A glutamate projects from a helix of the target, an isomerase, into a cluster of tyrosines on the starting nanobody. The nanobody's CDR1 and CDR2 loops cover this helix, while CDR3 reaches along a second one. All structures and binding changes described here are computed, not measured.

Target sequence: MPQILVDYSAELDFDRQGFAKELHPLIAEVIDTEVAACKTVFRPAVEYVLGDGASDEQMVLVEIKILAGRSTEQRAELTRRVLALLGAYVTVPLAYGVEVTELDRATYRFGHLAAR

Starting nanobody: EVQLVESGGGVVQPGGSLRLSCAASGFTFSNYLMYWYRQAAGIERELIASILKNGKPYYVDSVKGRFTISRDNSENTMYLQMNSLRAEDTGLYYCARLPEELPEYGRSNRYERYYWGQGTLVTVSS

Numbering is sequential along each chain. Every trial mutates the parent, meaning the best nanobody so far.

## Trial 1: P99F and R107L

In CDR3, Pro99 grazes the target's Ala84 and Ala88, and Arg107 grazes its Thr91. With P99F and R107L, the variant is predicted to perform far worse than the parent. It has no reliable pose, so the cost of added bulk cannot be separated from that of lost charge.

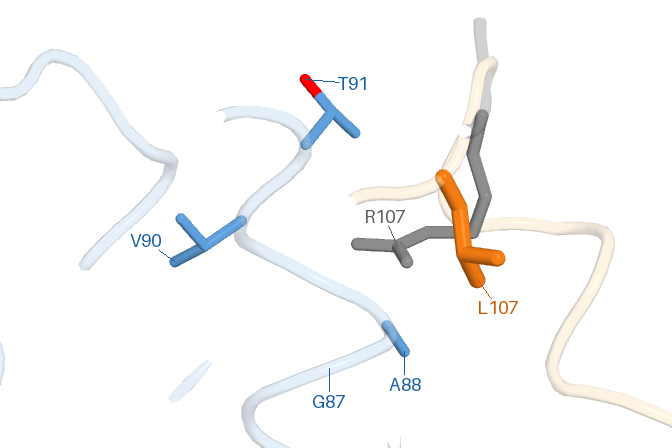
R107L near target Gly87, Ala88, Val90 and Thr91, with the old side chain gray, the new one orange and target residues blue. The close-ups each come from a single predicted structure, whose polar contacts are dashed; the discussion ignores those that don't recur across predictions.

## Trial 2: L102P

L102P replaces a CDR3 leucine that rests against target Leu83. Should this mutation be made alone, predicted recognition of the target deteriorates sharply. No dependable binding mode emerges. Proline restricts the backbone, perhaps in a way this version of the loop cannot accommodate.

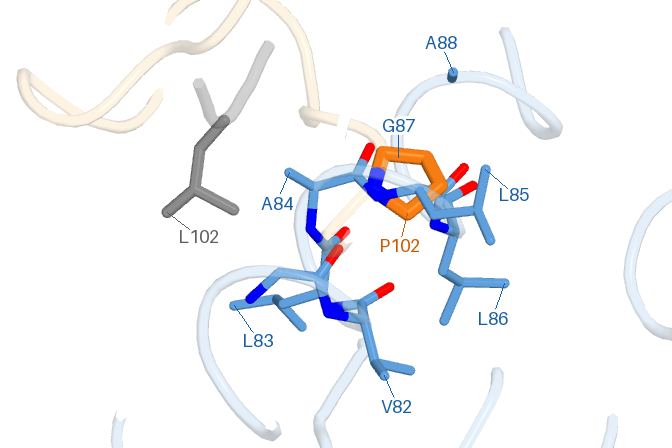
L102P laid onto the parent's pose, beside target residues Arg81 through Ala88.

## Trial 3: L98V

L98V shortens a CDR3 side chain that touches both target helices, at Glu22 and Leu85. The mutation severely undermines the modelled interaction. The variant's placement is uncertain, but valine, though still hydrophobic, may be too short to bridge the helices.

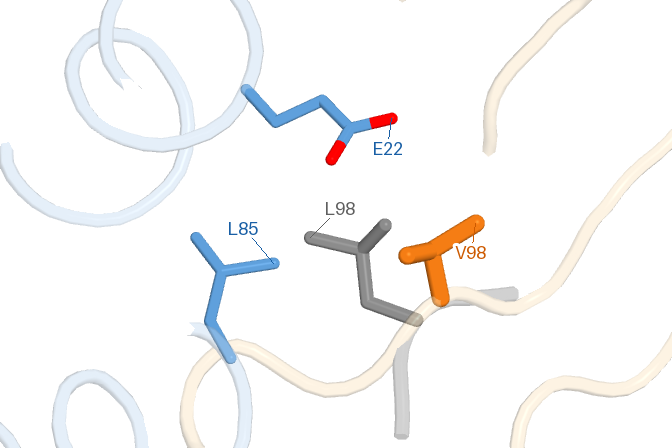
L98V laid onto the parent's pose, with target Glu22 and Leu85.

## Trial 4: P99I and Y114V

P99I alters the lightly engaged CDR3 proline, while Y114V removes a tyrosine that hydrogen-bonds to target Glu22 and lies against it and Ala88. Versus the parent, this variant is probably a much weaker binder. It cannot be docked with confidence. Losing the ring and hydroxyl is a plausible cause, although the isoleucine may contribute.

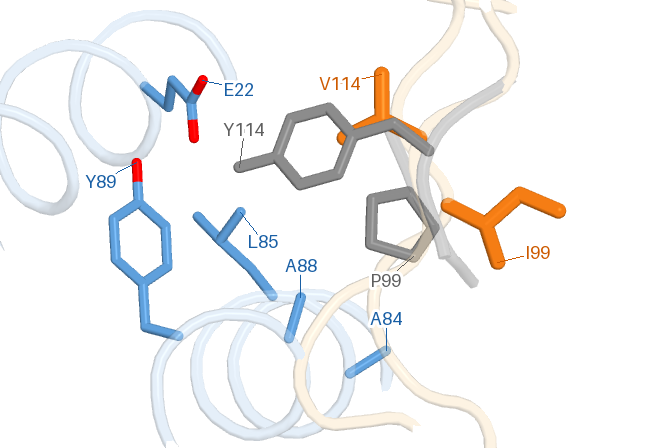
Y114V and P99I laid onto the parent's pose, near target Glu22, Ala84 and Ala88.

## Trial 5: L52S

L52S puts a small polar residue in CDR2, where leucine contacts target Ala28 and Glu29. The computed verdict is much worse binding. No clear pose results, possibly because serine cannot supply the nonpolar cover that leucine gives this helix.

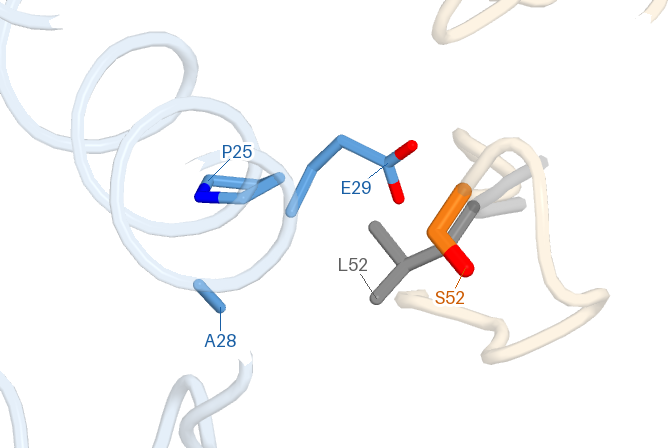
L52S beside target Pro25, Ala28 and Glu29.

## Trial 6: P99N

The parent is still the starting design, and P99N changes only its proline near target Ala84 and Ala88. This variant performs better in the prediction and becomes the parent.

Asn99 merely brushes target Ala84. Elsewhere, binder Leu52 and Tyr58 gain contact with target Pro25, and binder Leu102 with target Ala84. Binder Tyr35 and Tyr58 lose their hydrogen bonds to the target's Glu22 backbone and Glu34, respectively. The benefit seems indirect: asparagine may let the loop, and with it the whole nanobody, settle differently.

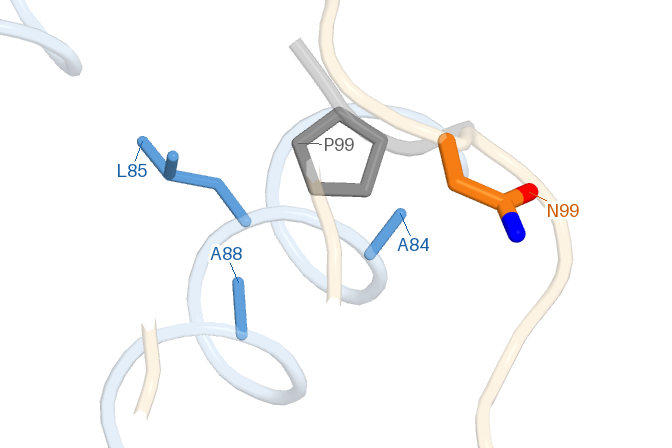
P99N beside target Ala84, Leu85 and Ala88.

## Trial 7: G106K

G106K adds a long, positively charged side chain where a CDR3 glycine skims target Thr91. With this mutation, recognition is expected to improve, and it is carried forward with P99N. Lys106 reaches target Thr91, Val92 and Pro93, but too lightly to explain the gain. Replacing a flexible glycine may steady the loop.

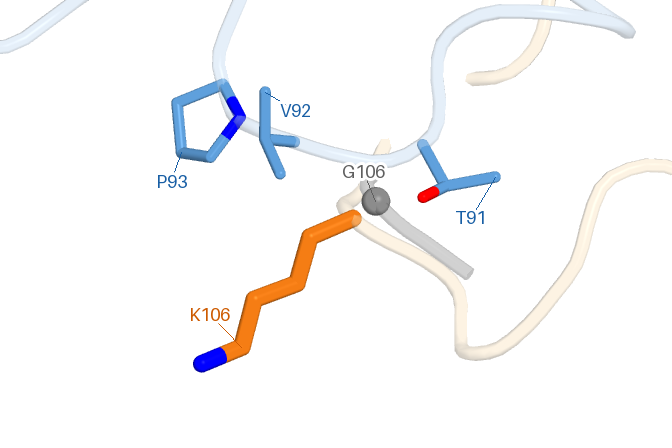
G106K beside target Thr91, Val92 and Pro93.

## Trial 8: S50N

S50N enlarges a CDR2 serine that sits against target Pro25. The predicted interaction is badly undermined as a result. There is no trustworthy pose to inspect, but the space beside the proline ring may be too tight for asparagine.

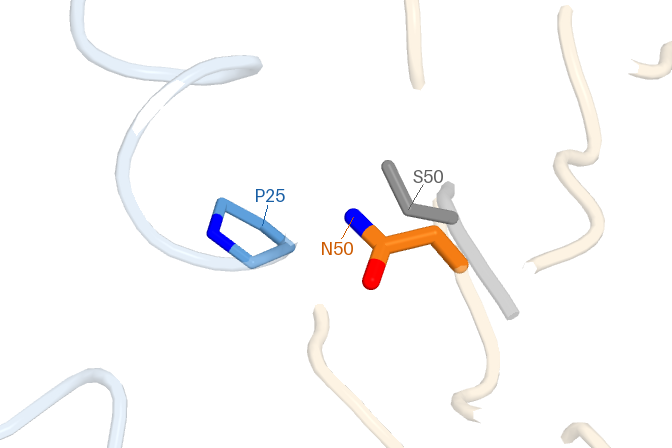
S50N beside target Pro25.

## Trial 9: E100W

E100W replaces the CDR3 glutamate that forms salt bridges with target Arg80 and Arg81 in the parent. The variant is predicted to be by far the weaker binder. It finds no convincing placement, plausibly because a bulky, neutral ring cannot balance the arginines' charge.

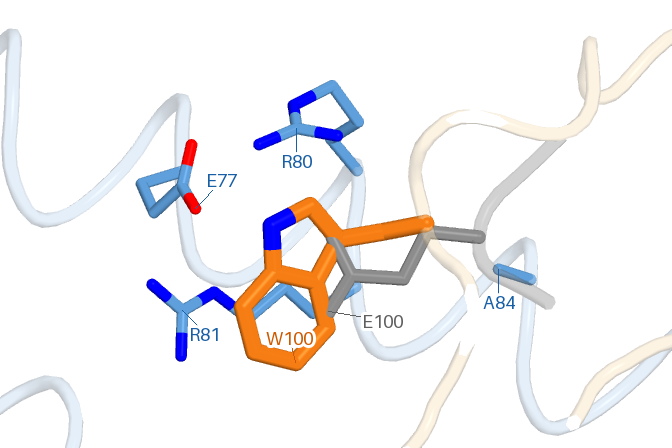
E100W among target Glu77, Arg80, Arg81 and Ala84.

## Trial 10: Y35F

Y35F removes just the hydroxyl from a CDR1 tyrosine that leans on target Glu22. The verdict on modelled binding is a steep decline, with the pose left unresolved. The parent's contacts do not explain this, although the tyrosine's hydrogen bond in the starting design suggests a polar role that phenylalanine cannot fill.

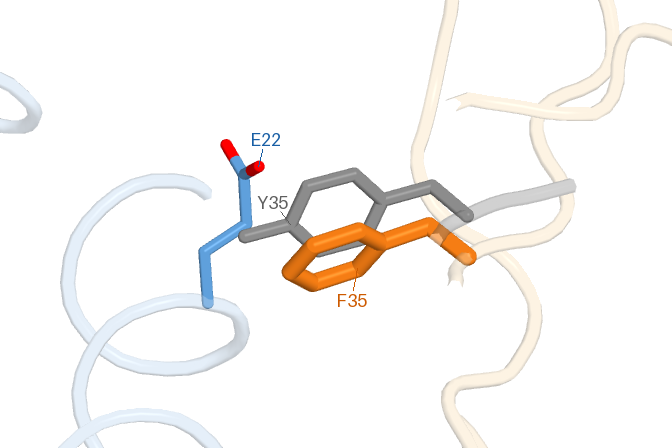
Y35F beside target Glu22.

## Trial 11: L102P and K106P

L102P and K106P put prolines into CDR3, where leucine contacts target Leu83 and Ala84 and lysine skims target Thr91 through Pro93. The variant is predicted to outperform the parent, and both mutations are kept.

Pro102 retains the leucine's partners and adds target Arg80, while Pro106 now fits snugly against target Thr91, Val92 and Pro93. Target Arg80 also gains a backbone hydrogen bond with binder Glu100 and a salt bridge with binder Glu101, and binder Pro103 makes a backbone hydrogen bond to target Tyr96. In exchange, binder Leu98 leaves target Ala84, and binder Arg107 loses hydrogen bonds to the target backbone at Gly87 and Val90.

L102P alone is very costly in trial 2, so context appears to matter. With Asn99 and Pro106 present, it may help hold a complementary loop shape, though neither new proline can take sole credit.

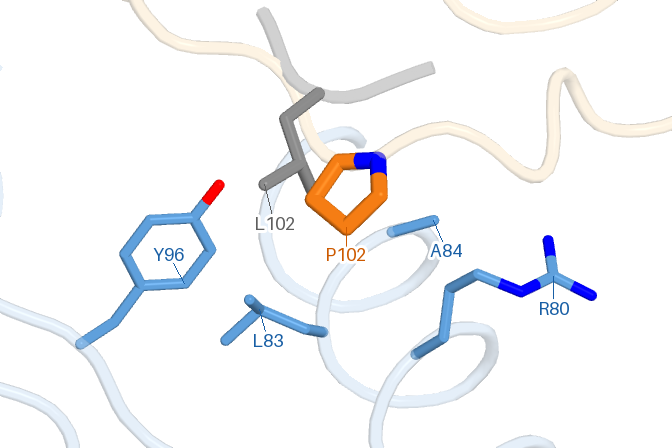
L102P with target Arg80, Leu83, Ala84 and Tyr96.

## Trial 12: P103V

P103V replaces the CDR3 proline that lies on target Gly87 and bonds through its backbone to target Tyr96. Should valine take its place, predicted recognition deteriorates. Val103 makes no lasting contact, and target Arg80 loses its newly gained links to binder Glu100, Glu101 and Pro102. The proline probably positions its neighbours.

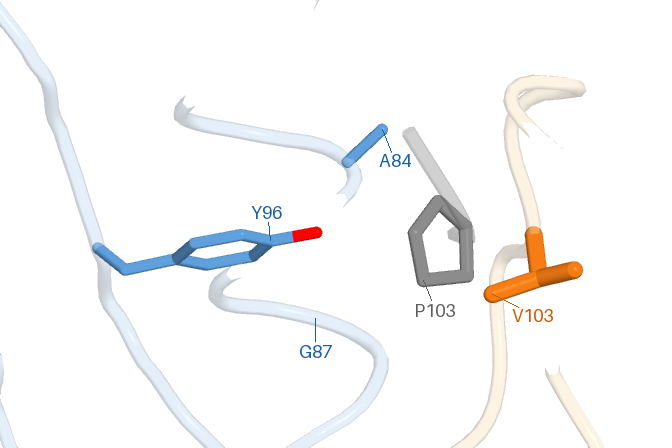
P103V near target Ala84, Gly87 and Tyr96.

## Trial 13: S50G and R113S

S50G removes the CDR2 side chain touching target Pro25, and R113S shortens a CDR3 residue resting on target Ala88. Together they undermine the computed interaction.

Ser113 still reaches that alanine, but Gly50 has no stable partner, and binder Leu47 loses target Lys21. New contacts with target Ala28, Glu29 and Ala88 apparently do not compensate. A gap at binder position 50 could be responsible, but neither mutation is tested alone.

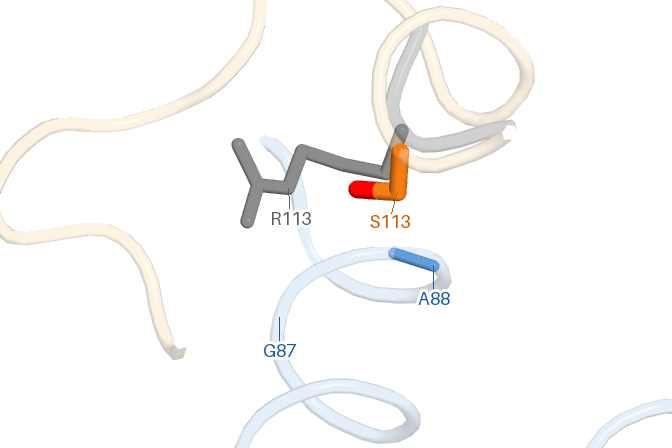
R113S beside target Gly87 and Ala88.

## Trial 14: R110H

R110H changes a CDR3 arginine that, in this parent, forms a salt bridge with target Glu22 and lies along target Tyr89. Versus the parent, the variant is expected to bind far more weakly. Its pose is uncertain, but histidine, shorter and mostly neutral, is unlikely to preserve the charge pair.

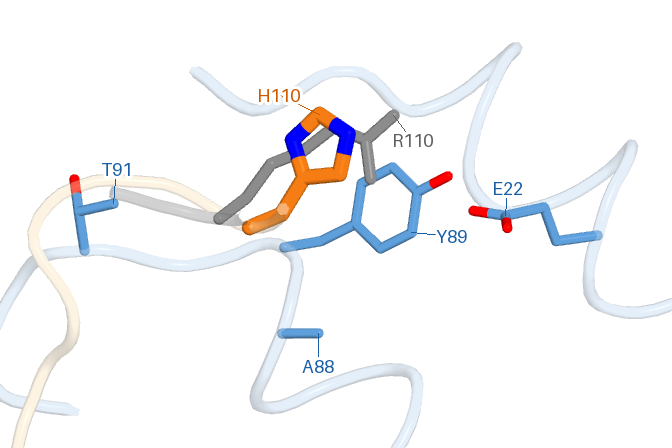
R110H with target Glu22, Ala88, Tyr89 and Thr91.

## Trial 15: Y58I

Y58I swaps out a CDR2 aromatic ring that touches target Pro25 and Val35. The predicted verdict is greatly worsened binding. No well-defined complex emerges, perhaps because branched isoleucine cannot span the surface that a flat ring covers.

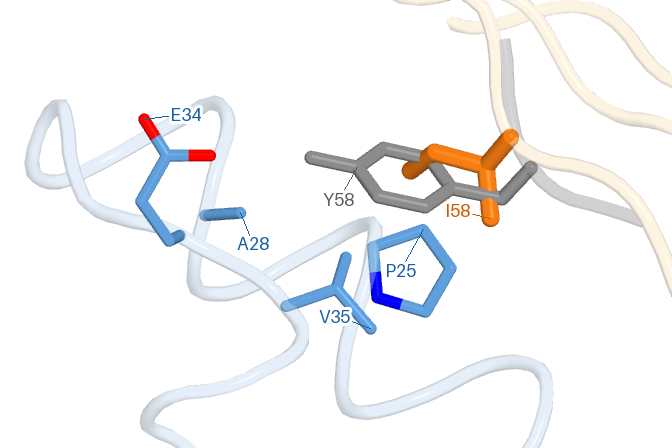
Y58I near target Pro25, Ala28, Glu34 and Val35.

## Trial 16: E100D and S108P

In CDR3, E100D shortens the glutamate paired with target Arg80 and Arg81, and S108P replaces a serine that grazes target Thr91. The variant performs far worse than the parent in the prediction.

Asp100 keeps the salt bridges and backbone hydrogen bond, losing only the packing against target Arg81. Pro108 remains peripheral, and contacts even appear elsewhere. These changes do not explain so large a drop, which either mutation could cause.

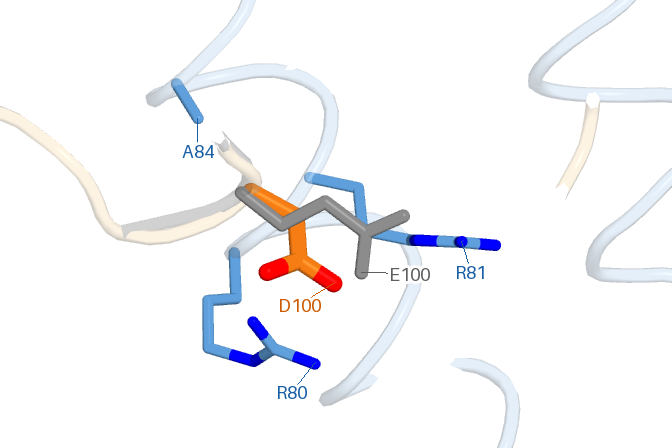
E100D with target Arg80, Arg81 and Ala84.

## The resulting design

The best design is the trial 11 variant, which differs from the start by P99N, L102P and G106P and is predicted to bind far better.

Final nanobody: EVQLVESGGGVVQPGGSLRLSCAASGFTFSNYLMYWYRQAAGIERELIASILKNGKPYYVDSVKGRFTISRDNSENTMYLQMNSLRAEDTGLYYCARLNEEPPEYPRSNRYERYYWGQGTLVTVSS

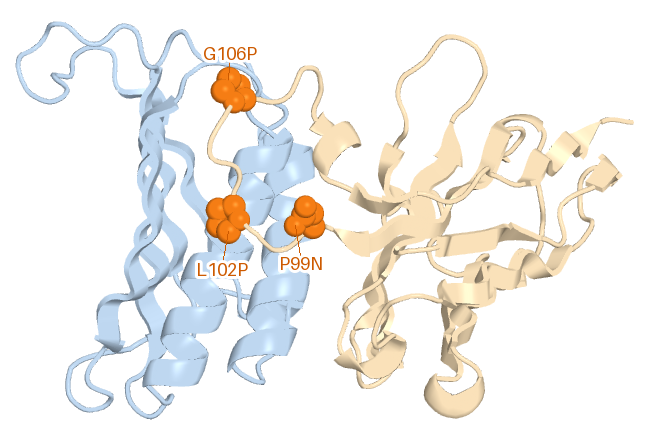
The final complex, with the target pale blue, the binder pale orange and side chains that differ from the start as orange spheres.

Around target Glu22, the predictions favor hydrogen-bond donors and a positive charge, supplied by binder Tyr35, Tyr37, Tyr114 and Arg110. Over target Pro25 they favor broad nonpolar cover from binder Leu33, Leu52 and Tyr58, with a small serine at position 50.

Along the second helix, they favor binder Leu98 against target Leu85, and binder Glu100 and Glu101 facing the target's Arg80 and Arg81 patch. The preferred CDR3 combines Asn99 with prolines at 102, 103 and 106, following that helix to the loop beyond.

The predictions argue against trimming the binder's leucines at 52 and 98, stripping hydroxyls or rings from its contact tyrosines, enlarging Ser50, neutralizing Glu100 or Arg110, and replacing Pro103. They favor Pro102 only in the company of the other loop mutations.